# Reshaping a nanobody against a cyclophilin-like domain

A phenylalanine ring sits on a strand of the target, the cyclophilin TM1367-like domain-containing protein from the TACK group, with charged residues scattered around it. The binder is a nanobody that meets this surface with its CDR loops and framework. Every structure and binding outcome here comes from computation, not measurement.

Target sequence: MSGARIPIVVHVEGLEEVEGELHRFAAPLTVDEVVKRLPIEGFVARWQNAVYIITEIRRGVEKSVTKLEKGDIFYWSPEQALGIALSQHAAPSQTIKIGSVGRGADEISKARVGARMRIFSKNV

Starting nanobody: EVQLVESGGGVVQPGGSLRLSCVASRITSGIYAMAWYRQTPGNQRDWLATINDEGDTLYADSVKGRFTVSRDNAKNTVYLQMNSLRPEDTALYYCRDPVRGYWGQGTLVTVSS

The two are predicted to dock like this:
């Protein structure tokens, strides 16, 4: 059986690698699609107190949330984006929680807009 | 308020080429990054390509090798060069400033015999 928590690494150009995990049971279809696409890369953009990258992943809403917590990894369906929340705040519409980087949000918060971010499986 | 205007759409035969332009106006600090999307009726917009402030690019697999994004910072313009066009490329094409969250109004590309 595949694990319910899938370990990943997030690396922003110029920063230290940050460990995180995807939570399969939070959004099984969305997490499975993300895992199939690893490694994923994009250029950092900011929205409120979150960073995100545009991806090729195309998923409809599975199990949306109205709030994000610091360290949450989320999929933002209308933007085809993966993001990391840097604090507690309202989620954008059609946002799906898929995992967490925990305290790694502090390192990610240093990301410059436009920097290359890579997300990859820790077991690679 | 930043305004994005796409242009360069039109009708072209399969195998043909078009170059789209995205001009940003009312901008005080230049284009930081720009993404291209396309949309067919009844579907969500699909991401195609992004160029960042340093000129680095990323492409969706479906257009890699056929489409090229570039920028001219002096003109606040980003381009999408589309080659080897297929009927499946028929869509409304949008540019988007992902940093500021603005969308253009779109330019129509039709690929048909």
């Amino acid at each position: 059986m595949s694990g319910a928590r899938i370990p990943i690494v997030v690396h922003v150009e110029g920063l230290e690698e940050v460990e995180g995990e995807l939570h399969r049971f939070a959004a099984p279809l969305t997490v499975d699609e993300v895992v199939k696409r690893l490694p994923i890369e994009g250029f950092v953009a900011r929205w409120q107190n979150a960073v995100y990258i545009i991806t090729e992943i195309r998923r409809g809403v599975e199990k949306s949330v109205t709030k994000l917590e610091k360290g949450d990894i989320f999929y933002w369906s209308p933007e085809q984006a993966l993001g990391i929340a840097l604090s507690q705040h309202a989620a954008p519409s059609q946002t799906i929680k898929i995992g967490s980087v925990g305290r790694g949000a502090d390192e990610i918060s240093k990301a410059r807009v436009g920097a290359r971010m890579r997300i990859f499986s820790k077991n690679v | 308020e930043v305004q994005l205007v796409e242009s360069g759409g039109g009708v072209v035969q399969p195998g043909g080429s078009l170059r789209l332009s995205c001009v940003a106006s009312r901008i005080t600090s230049g284009i930081y990054a720009m993404a291209w999307y396309r949309q067919t009726p009844g579907n969500q917009r699909d991401w195609l390509a992004t160029i960042n402030d340093e000129g680095d690019t990323l492409y969706a697999d479906s257009v890699k090798g056929r489409f090229t994004v570039s920028r001219d910072n002096a003109k606040n313009t980003v381009y999408l060069q589309m080659n080897s066009l297929r009927p499946e490329d028929t869509a409304l094409y949008y540019c988007r400033d992902p940093v500021r969250g603005y969308w253009g109004q779109g330019t129509l590309v039709t690929v048909s015999s």

Numbering runs sequentially along each chain, without an antibody scheme. Each candidate carries substitutions in the nanobody and is compared with the parent sequence, the best design so far.

## Tyrosine 32 to leucine, aspartate 53 to glycine, leucine 58 to phenylalanine

Q: Tyr32 in CDR1 has no steady target contact. In CDR2, Asp53 forms a salt bridge with target Arg112, and Leu58 rests on target Glu41, Gly42 and Phe43. How do these substitutions affect complex formation?

A: It is predicted to be strongly disfavoured, and the parent stays. No reliable pose emerges. A bulkier ring may crowd the target strand, or the missing charge may matter.

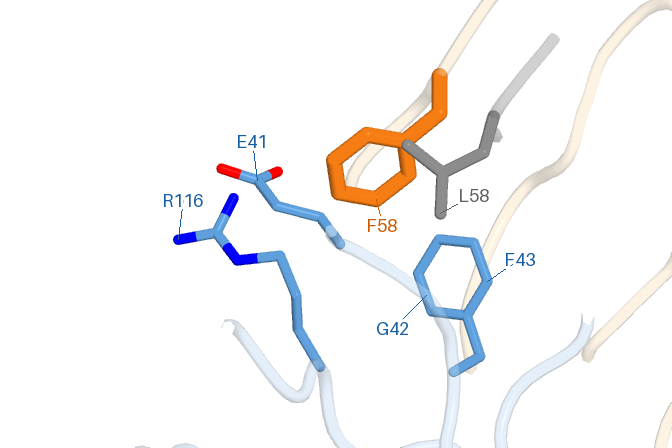
Leucine 58 to phenylalanine beside target Glu41, Gly42, Phe43 and Arg116, with the old side chain gray, the new one orange and target residues blue. Throughout, dashed lines are the polar contacts of just the one model drawn; the text goes by what most predictions agree on, which may be fewer bonds.

## Tyrosine 32 to histidine, asparagine 52 to serine

Q: Tyr32 is out of contact, while Asn52 in CDR2 lies against target Phe43 and hydrogen bonds to the target's Gly114 backbone. Does this pair improve recognition?

A: No, predicted recognition worsens, so neither is kept. His32 makes no steady contact. Ser52 still meets Phe43 but loses the hydrogen bond, probably because it is too short.

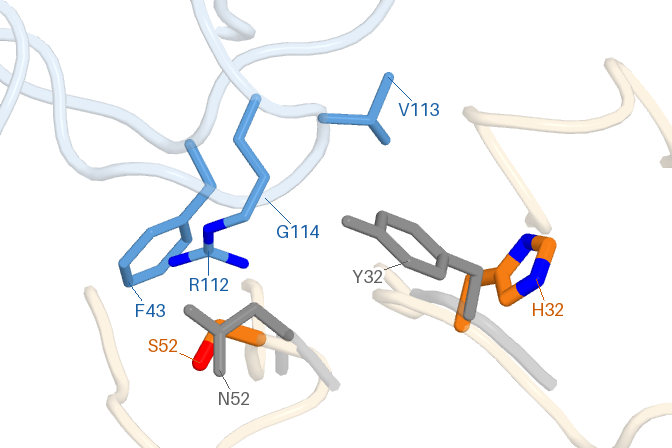
Asparagine 52 to serine and tyrosine 32 to histidine, with target Phe43 and Gly114.

## Threonine 57 to leucine, proline 98 to glutamine

Q: Thr57 in CDR2 grazes target Phe43 and Arg116. Pro98 in CDR3 leans on target Ile54 and makes a backbone hydrogen bond to target Tyr52. Is the effect on affinity positive, negative or null?

A: About null in the prediction, and the parent stands. Leu57 remains peripheral, and Gln98 only brushes target Ala45, Tyr52 and Ile54. A new backbone hydrogen bond from nanobody Arg45 to target Gln80 may offset the loss.

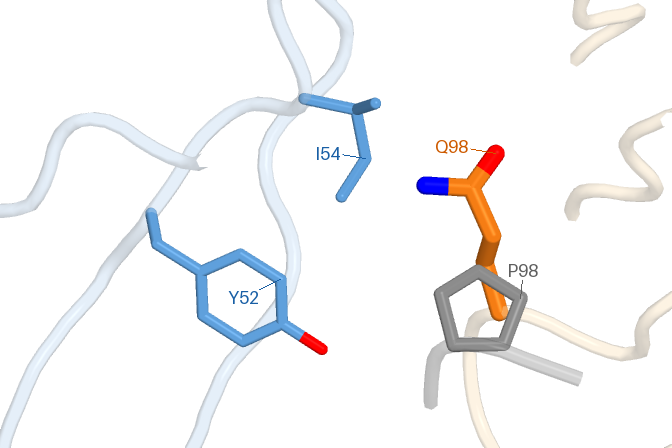
Proline 98 to glutamine near target Tyr52 and Ile54.

## Tyrosine 32 to isoleucine, threonine 57 to serine, leucine 58 to phenylalanine

Q: Of these, only Leu58 sits firmly on the target, along Glu41 to Phe43. Is binding lost?

A: Yes, predicted binding declines sharply, and the candidate is dropped. No dependable pose forms even with Asp53 intact, so suspicion shifts toward the ring at 58.

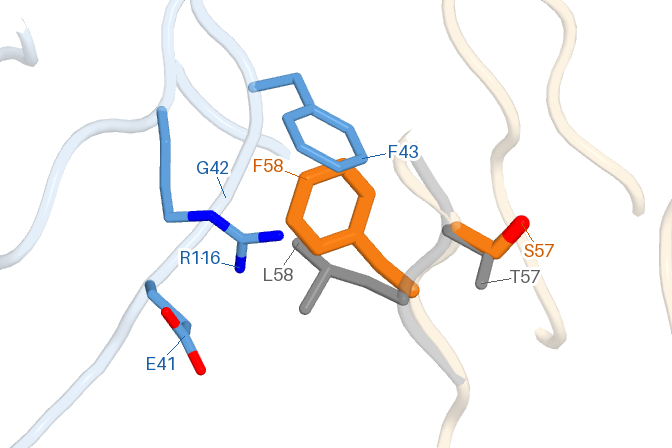
Leucine 58 to phenylalanine and threonine 57 to serine, overlaid on the earlier pose near target Glu41, Gly42, Phe43 and Arg116.

## Aspartate 53 to isoleucine, aspartate 56 to arginine, threonine 57 to glycine

Q: Asp53 pairs with target Arg112, Asp56 in CDR2 lies against target Phe43, and Thr57 skims the edge. Can you tell whether these substitutions damage the interface?

A: Yes, modelled binding suffers, and the parent is retained. Ile53 and Gly57 hold no steady contact, while Arg56 lands near target Arg116. Repulsion between the arginines plausibly compounds the lost salt bridge.

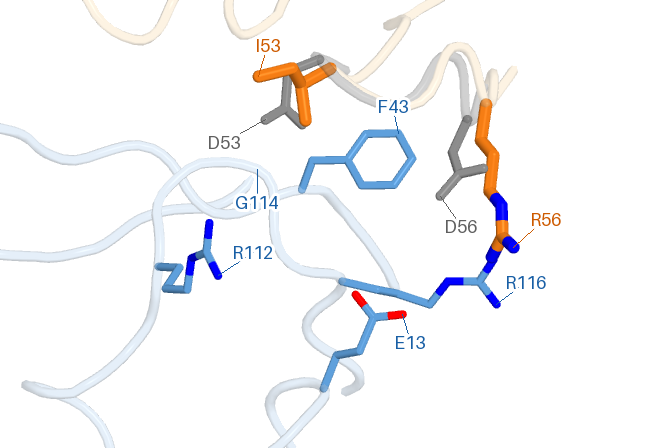
Aspartate 56 to arginine and aspartate 53 to isoleucine, with target Phe43, Arg112 and Arg116.

## Threonine 57 to methionine, arginine 96 to lysine

Q: Thr57 makes only glancing contact, and Arg96 in CDR3 forms a salt bridge with Glu79 on a target helix. What happens to complex formation?

A: It is predicted to be essentially unaffected, so the parent stays. Met57 grazes target Phe43, and Lys96 keeps the salt bridge. Either positive side chain apparently serves.

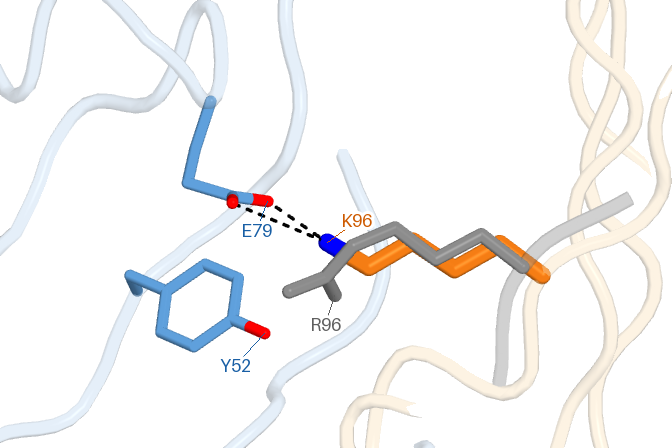
Arginine 96 to lysine near target Tyr52 and Glu79.

## Asparagine 52 to methionine, aspartate 56 to glutamate

Q: Both original residues touch target Phe43, and Asn52 also bonds to target Gly114. Do longer side chains improve recognition?

A: No, predicted recognition is far worse, and both are discarded. The complex has no convincing pose. Methionine cannot reproduce the amide's hydrogen bonding, and either longer chain might fit poorly beside Phe43.

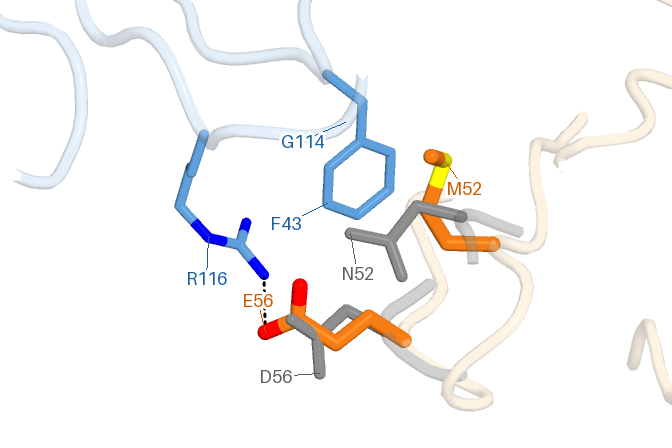
Asparagine 52 to methionine and aspartate 56 to glutamate, with target Phe43, Gly114 and Arg116.

## Leucine 58 to isoleucine, proline 98 to glycine

Q: Leu58 covers target Glu41 to Phe43, and Pro98 contacts target Tyr52 and Ile54. Is the effect on affinity positive, negative or null?

A: Negative, as computed, leaving the parent in place. Ile58 reaches the same residues. Gly98 keeps the backbone bond but gives up packing on Ile54. A looser loop or isoleucine's different branching could be responsible.

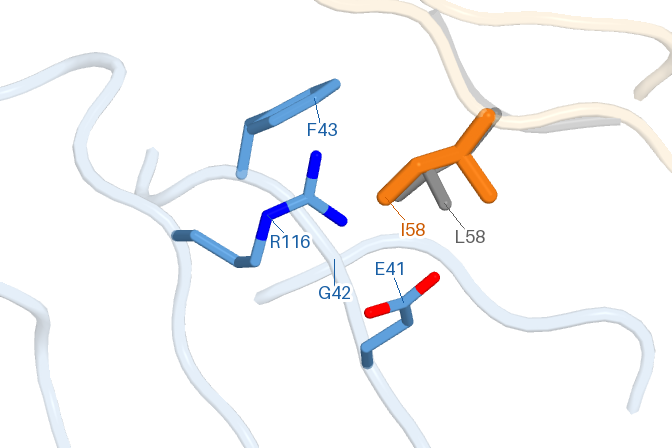
Leucine 58 to isoleucine beside target Glu41, Gly42, Phe43 and Arg116.

## Isoleucine 31 to arginine, tyrosine 32 to leucine

Q: Neither CDR1 residue steadily touches the target. Is binding lost when both change?

A: No, predicted binding improves, and this candidate becomes the parent. The new residues also stay out of contact, and nanobody Pro98 loses its hold on target Tyr52 and Ile54. The contacts do not explain the gain.

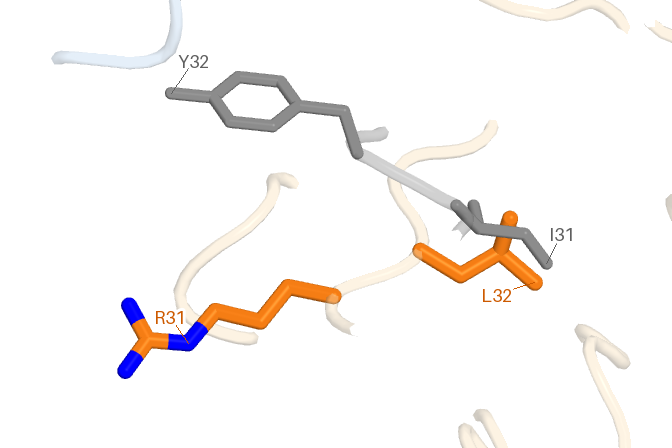
Tyrosine 32 to leucine and isoleucine 31 to arginine, with the old binder overlaid on the new pose and no target residue close enough to draw.

## Aspartate 53 to serine, leucine 58 to phenylalanine

Q: Asp53 still pairs with target Arg112, and Leu58 now meets target Arg116 as well as Glu41 to Phe43. Would you say these substitutions damage the interface?

A: Yes, modelled binding suffers badly, and the parent stays. No credible pose appears. Phe58 is common to three such results, which suggests poor fit, although it is never tested alone.

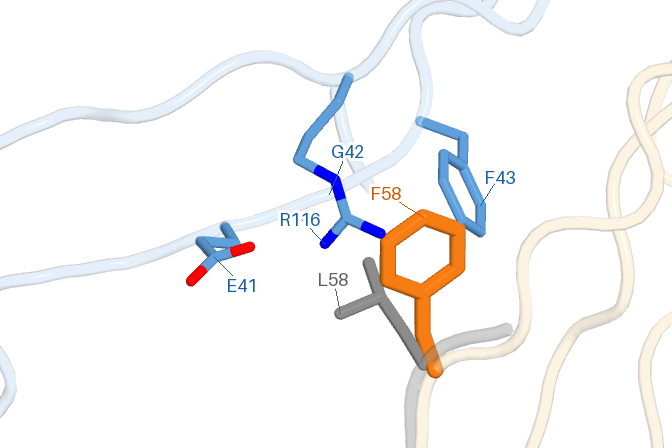
Leucine 58 to phenylalanine, overlaid on the earlier pose beside target Glu41, Gly42, Phe43 and Arg116.

## Leucine 32 to tyrosine, alanine 33 to leucine

Q: Neither Leu32 nor its CDR1 neighbour Ala33 has a steady target contact. What outcome do you predict for complex formation?

A: It is predicted to be favoured, and both substitutions carry forward. Tyr32 stays clear, but Leu33 reaches target Phe43 and Ala45, plausibly covering nonpolar surface that alanine cannot. Nanobody Asn52 settles against target Gly114, and backbone hydrogen bonds join nanobody Pro98 to target Tyr52 and nanobody Arg45 to target Arg58.

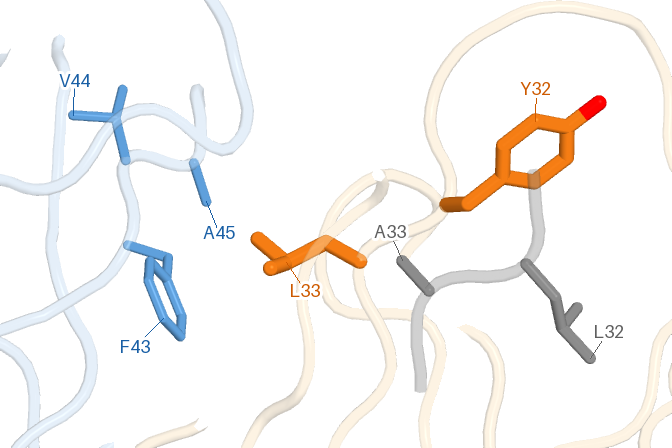
Alanine 33 to leucine and leucine 32 to tyrosine, with target Phe43, Val44 and Ala45.

## Leucine 33 to methionine, leucine 58 to aspartate

Q: Leu33 lies on target Phe43 and Ala45, and Leu58 on target Glu41 to Phe43. Does replacing them improve recognition?

A: No, predicted recognition is much worse, and both leucines stay. No trustworthy pose remains. Aspartate seems the likelier cause, since it swaps nonpolar packing for a negative charge near Glu41.

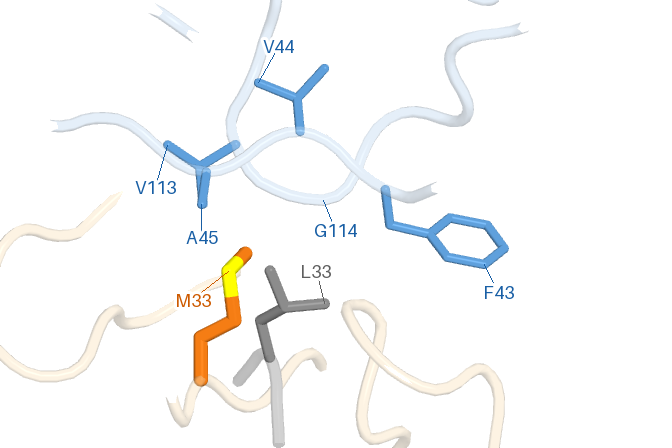
Leucine 33 to methionine near target Phe43, Ala45, Val113 and Gly114.

## Asparagine 52 to valine, leucine 58 to tyrosine, valine 99 to asparagine

Q: Asn52 contacts target Phe43 and Gly114, Leu58 covers target Glu41 to Phe43, and Val99 in CDR3 brushes target Arg46 and Val113. Is the effect on affinity positive, negative or null?

A: Strongly negative in the prediction, so the parent stands. The pose is unresolved. Valine's side chain cannot hydrogen bond and tyrosine again puts a ring at 58, so either could be responsible.

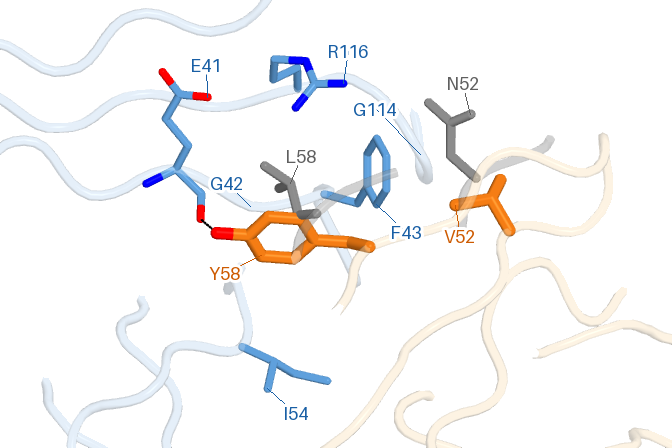
Leucine 58 to tyrosine and asparagine 52 to valine, with target Glu41, Gly42, Phe43 and Gly114.

## Arginine 31 to threonine, tyrosine 59 to lysine

Q: Neither Arg31 nor Tyr59 in CDR2 steadily meets the target. Is binding lost?

A: No, predicted binding is roughly preserved, and the parent is kept. Both replacements remain out of contact. Nanobody Gln44 and Arg45 lose their hydrogen bonds to target Arg58, apparently at little cost.

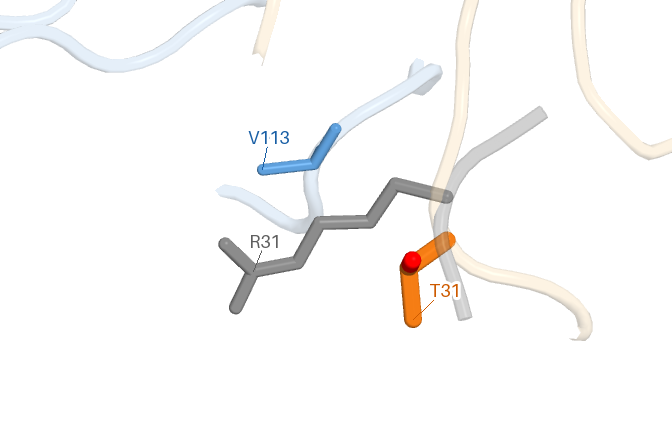
Arginine 31 to threonine near target Val113.

## Arginine 31 to glycine, aspartate 53 to glycine, glutamate 54 to asparagine

Q: Arg31 is out of contact. Asp53 and Glu54 in CDR2 both form salt bridges with target Arg112, and Glu54 also sits near target Glu13. Can you tell whether these substitutions damage the interface?

A: No, modelled binding holds about level, and the parent stays. Both salt bridges vanish, while Gly31 grazes target Val113 and Gly114. The bridges may contribute little, or relief of repulsion from Glu13 may compensate.

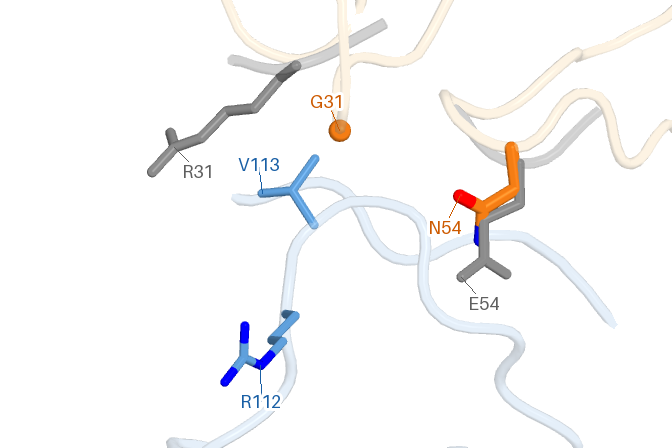
Glutamate 54 to asparagine and arginine 31 to glycine, with target Arg112 and Val113.

## Arginine 31 to serine, leucine 33 to isoleucine, arginine 96 to tyrosine

Q: Arg31 makes no steady contact, Leu33 rests on target Phe43 and Ala45, and Arg96 pairs with target Glu79. How does complex formation respond?

A: It is predicted to be favoured, and all three are kept. Ser31 stays clear, while Ile33 lies on target Ala45, Val113 and Gly114. Tyr96 hydrogen bonds to Glu79 and packs against it and target Ile54. Framework Tyr37 of the nanobody also gains contact with Ile54 and a hydrogen bond to the Glu79 backbone. Added nonpolar packing may outweigh the lost salt bridge, though no substitution is isolated.

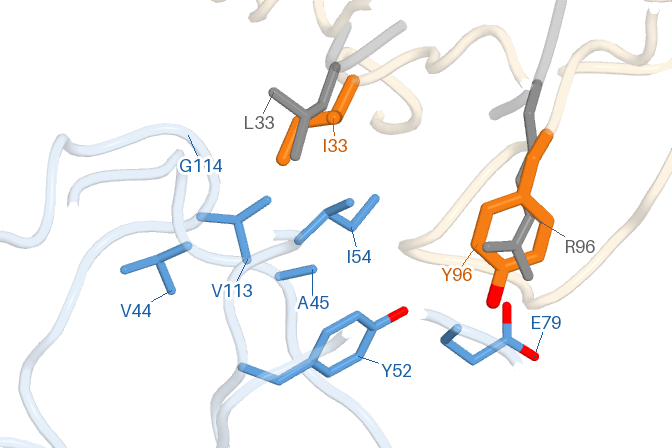
Leucine 33 to isoleucine and arginine 96 to tyrosine, with target Ala45, Ile54, Glu79, Val113 and Gly114.

## The resulting nanobody

This last candidate is the best overall, with a confidently modelled interface and far better predicted binding than the start. Its net substitutions are isoleucine 31 to serine, alanine 33 to isoleucine and arginine 96 to tyrosine.

Final nanobody: EVQLVESGGGVVQPGGSLRLSCVASRITSGSYIMAWYRQTPGNQRDWLATINDEGDTLYADSVKGRFTVSRDNAKNTVYLQMNSLRPEDTALYYCYDPVRGYWGQGTLVTVSS

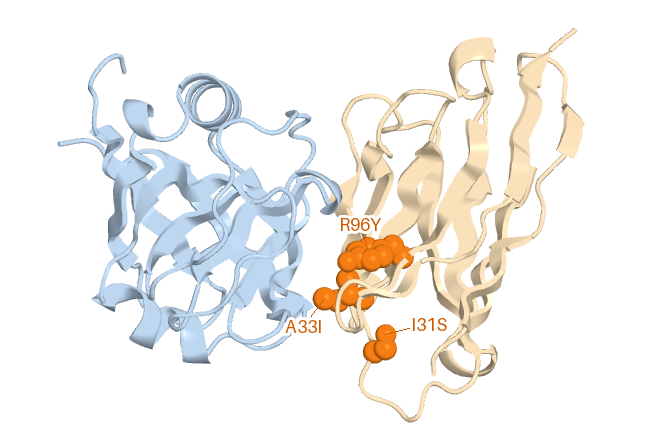
The whole final complex, with the target pale blue, the nanobody pale orange and side chains that differ from the start as orange spheres.

## What this target wants

The predictions favour a close fit around target Phe43, supplied by nanobody Thr50, Asn52, Asp56 and Leu58. Position 52 appears to need an amide that reaches the target's Gly114 backbone, and 58 a nonpolar side chain shaped like leucine.

They also favour a branched nonpolar residue at nanobody position 33, over target Ala45, and tyrosine at 96, packing on target Ile54 while bonding to Glu79. Nanobody Pro98, Tyr37 and Trp47 share that Ile54 patch. In the framework, Asp46 pairs with target Arg58, and Ala60 and Asp61 meet target Glu56, though these go untested.

Nanobody positions 31, 57 and 59 look tolerant, and the acids facing target Arg112 may be dispensable. Judging from combined substitutions, the predictions argue against a ring or an acid at nanobody position 58, replacing Asn52, and a positive charge at 56 beside target Arg116.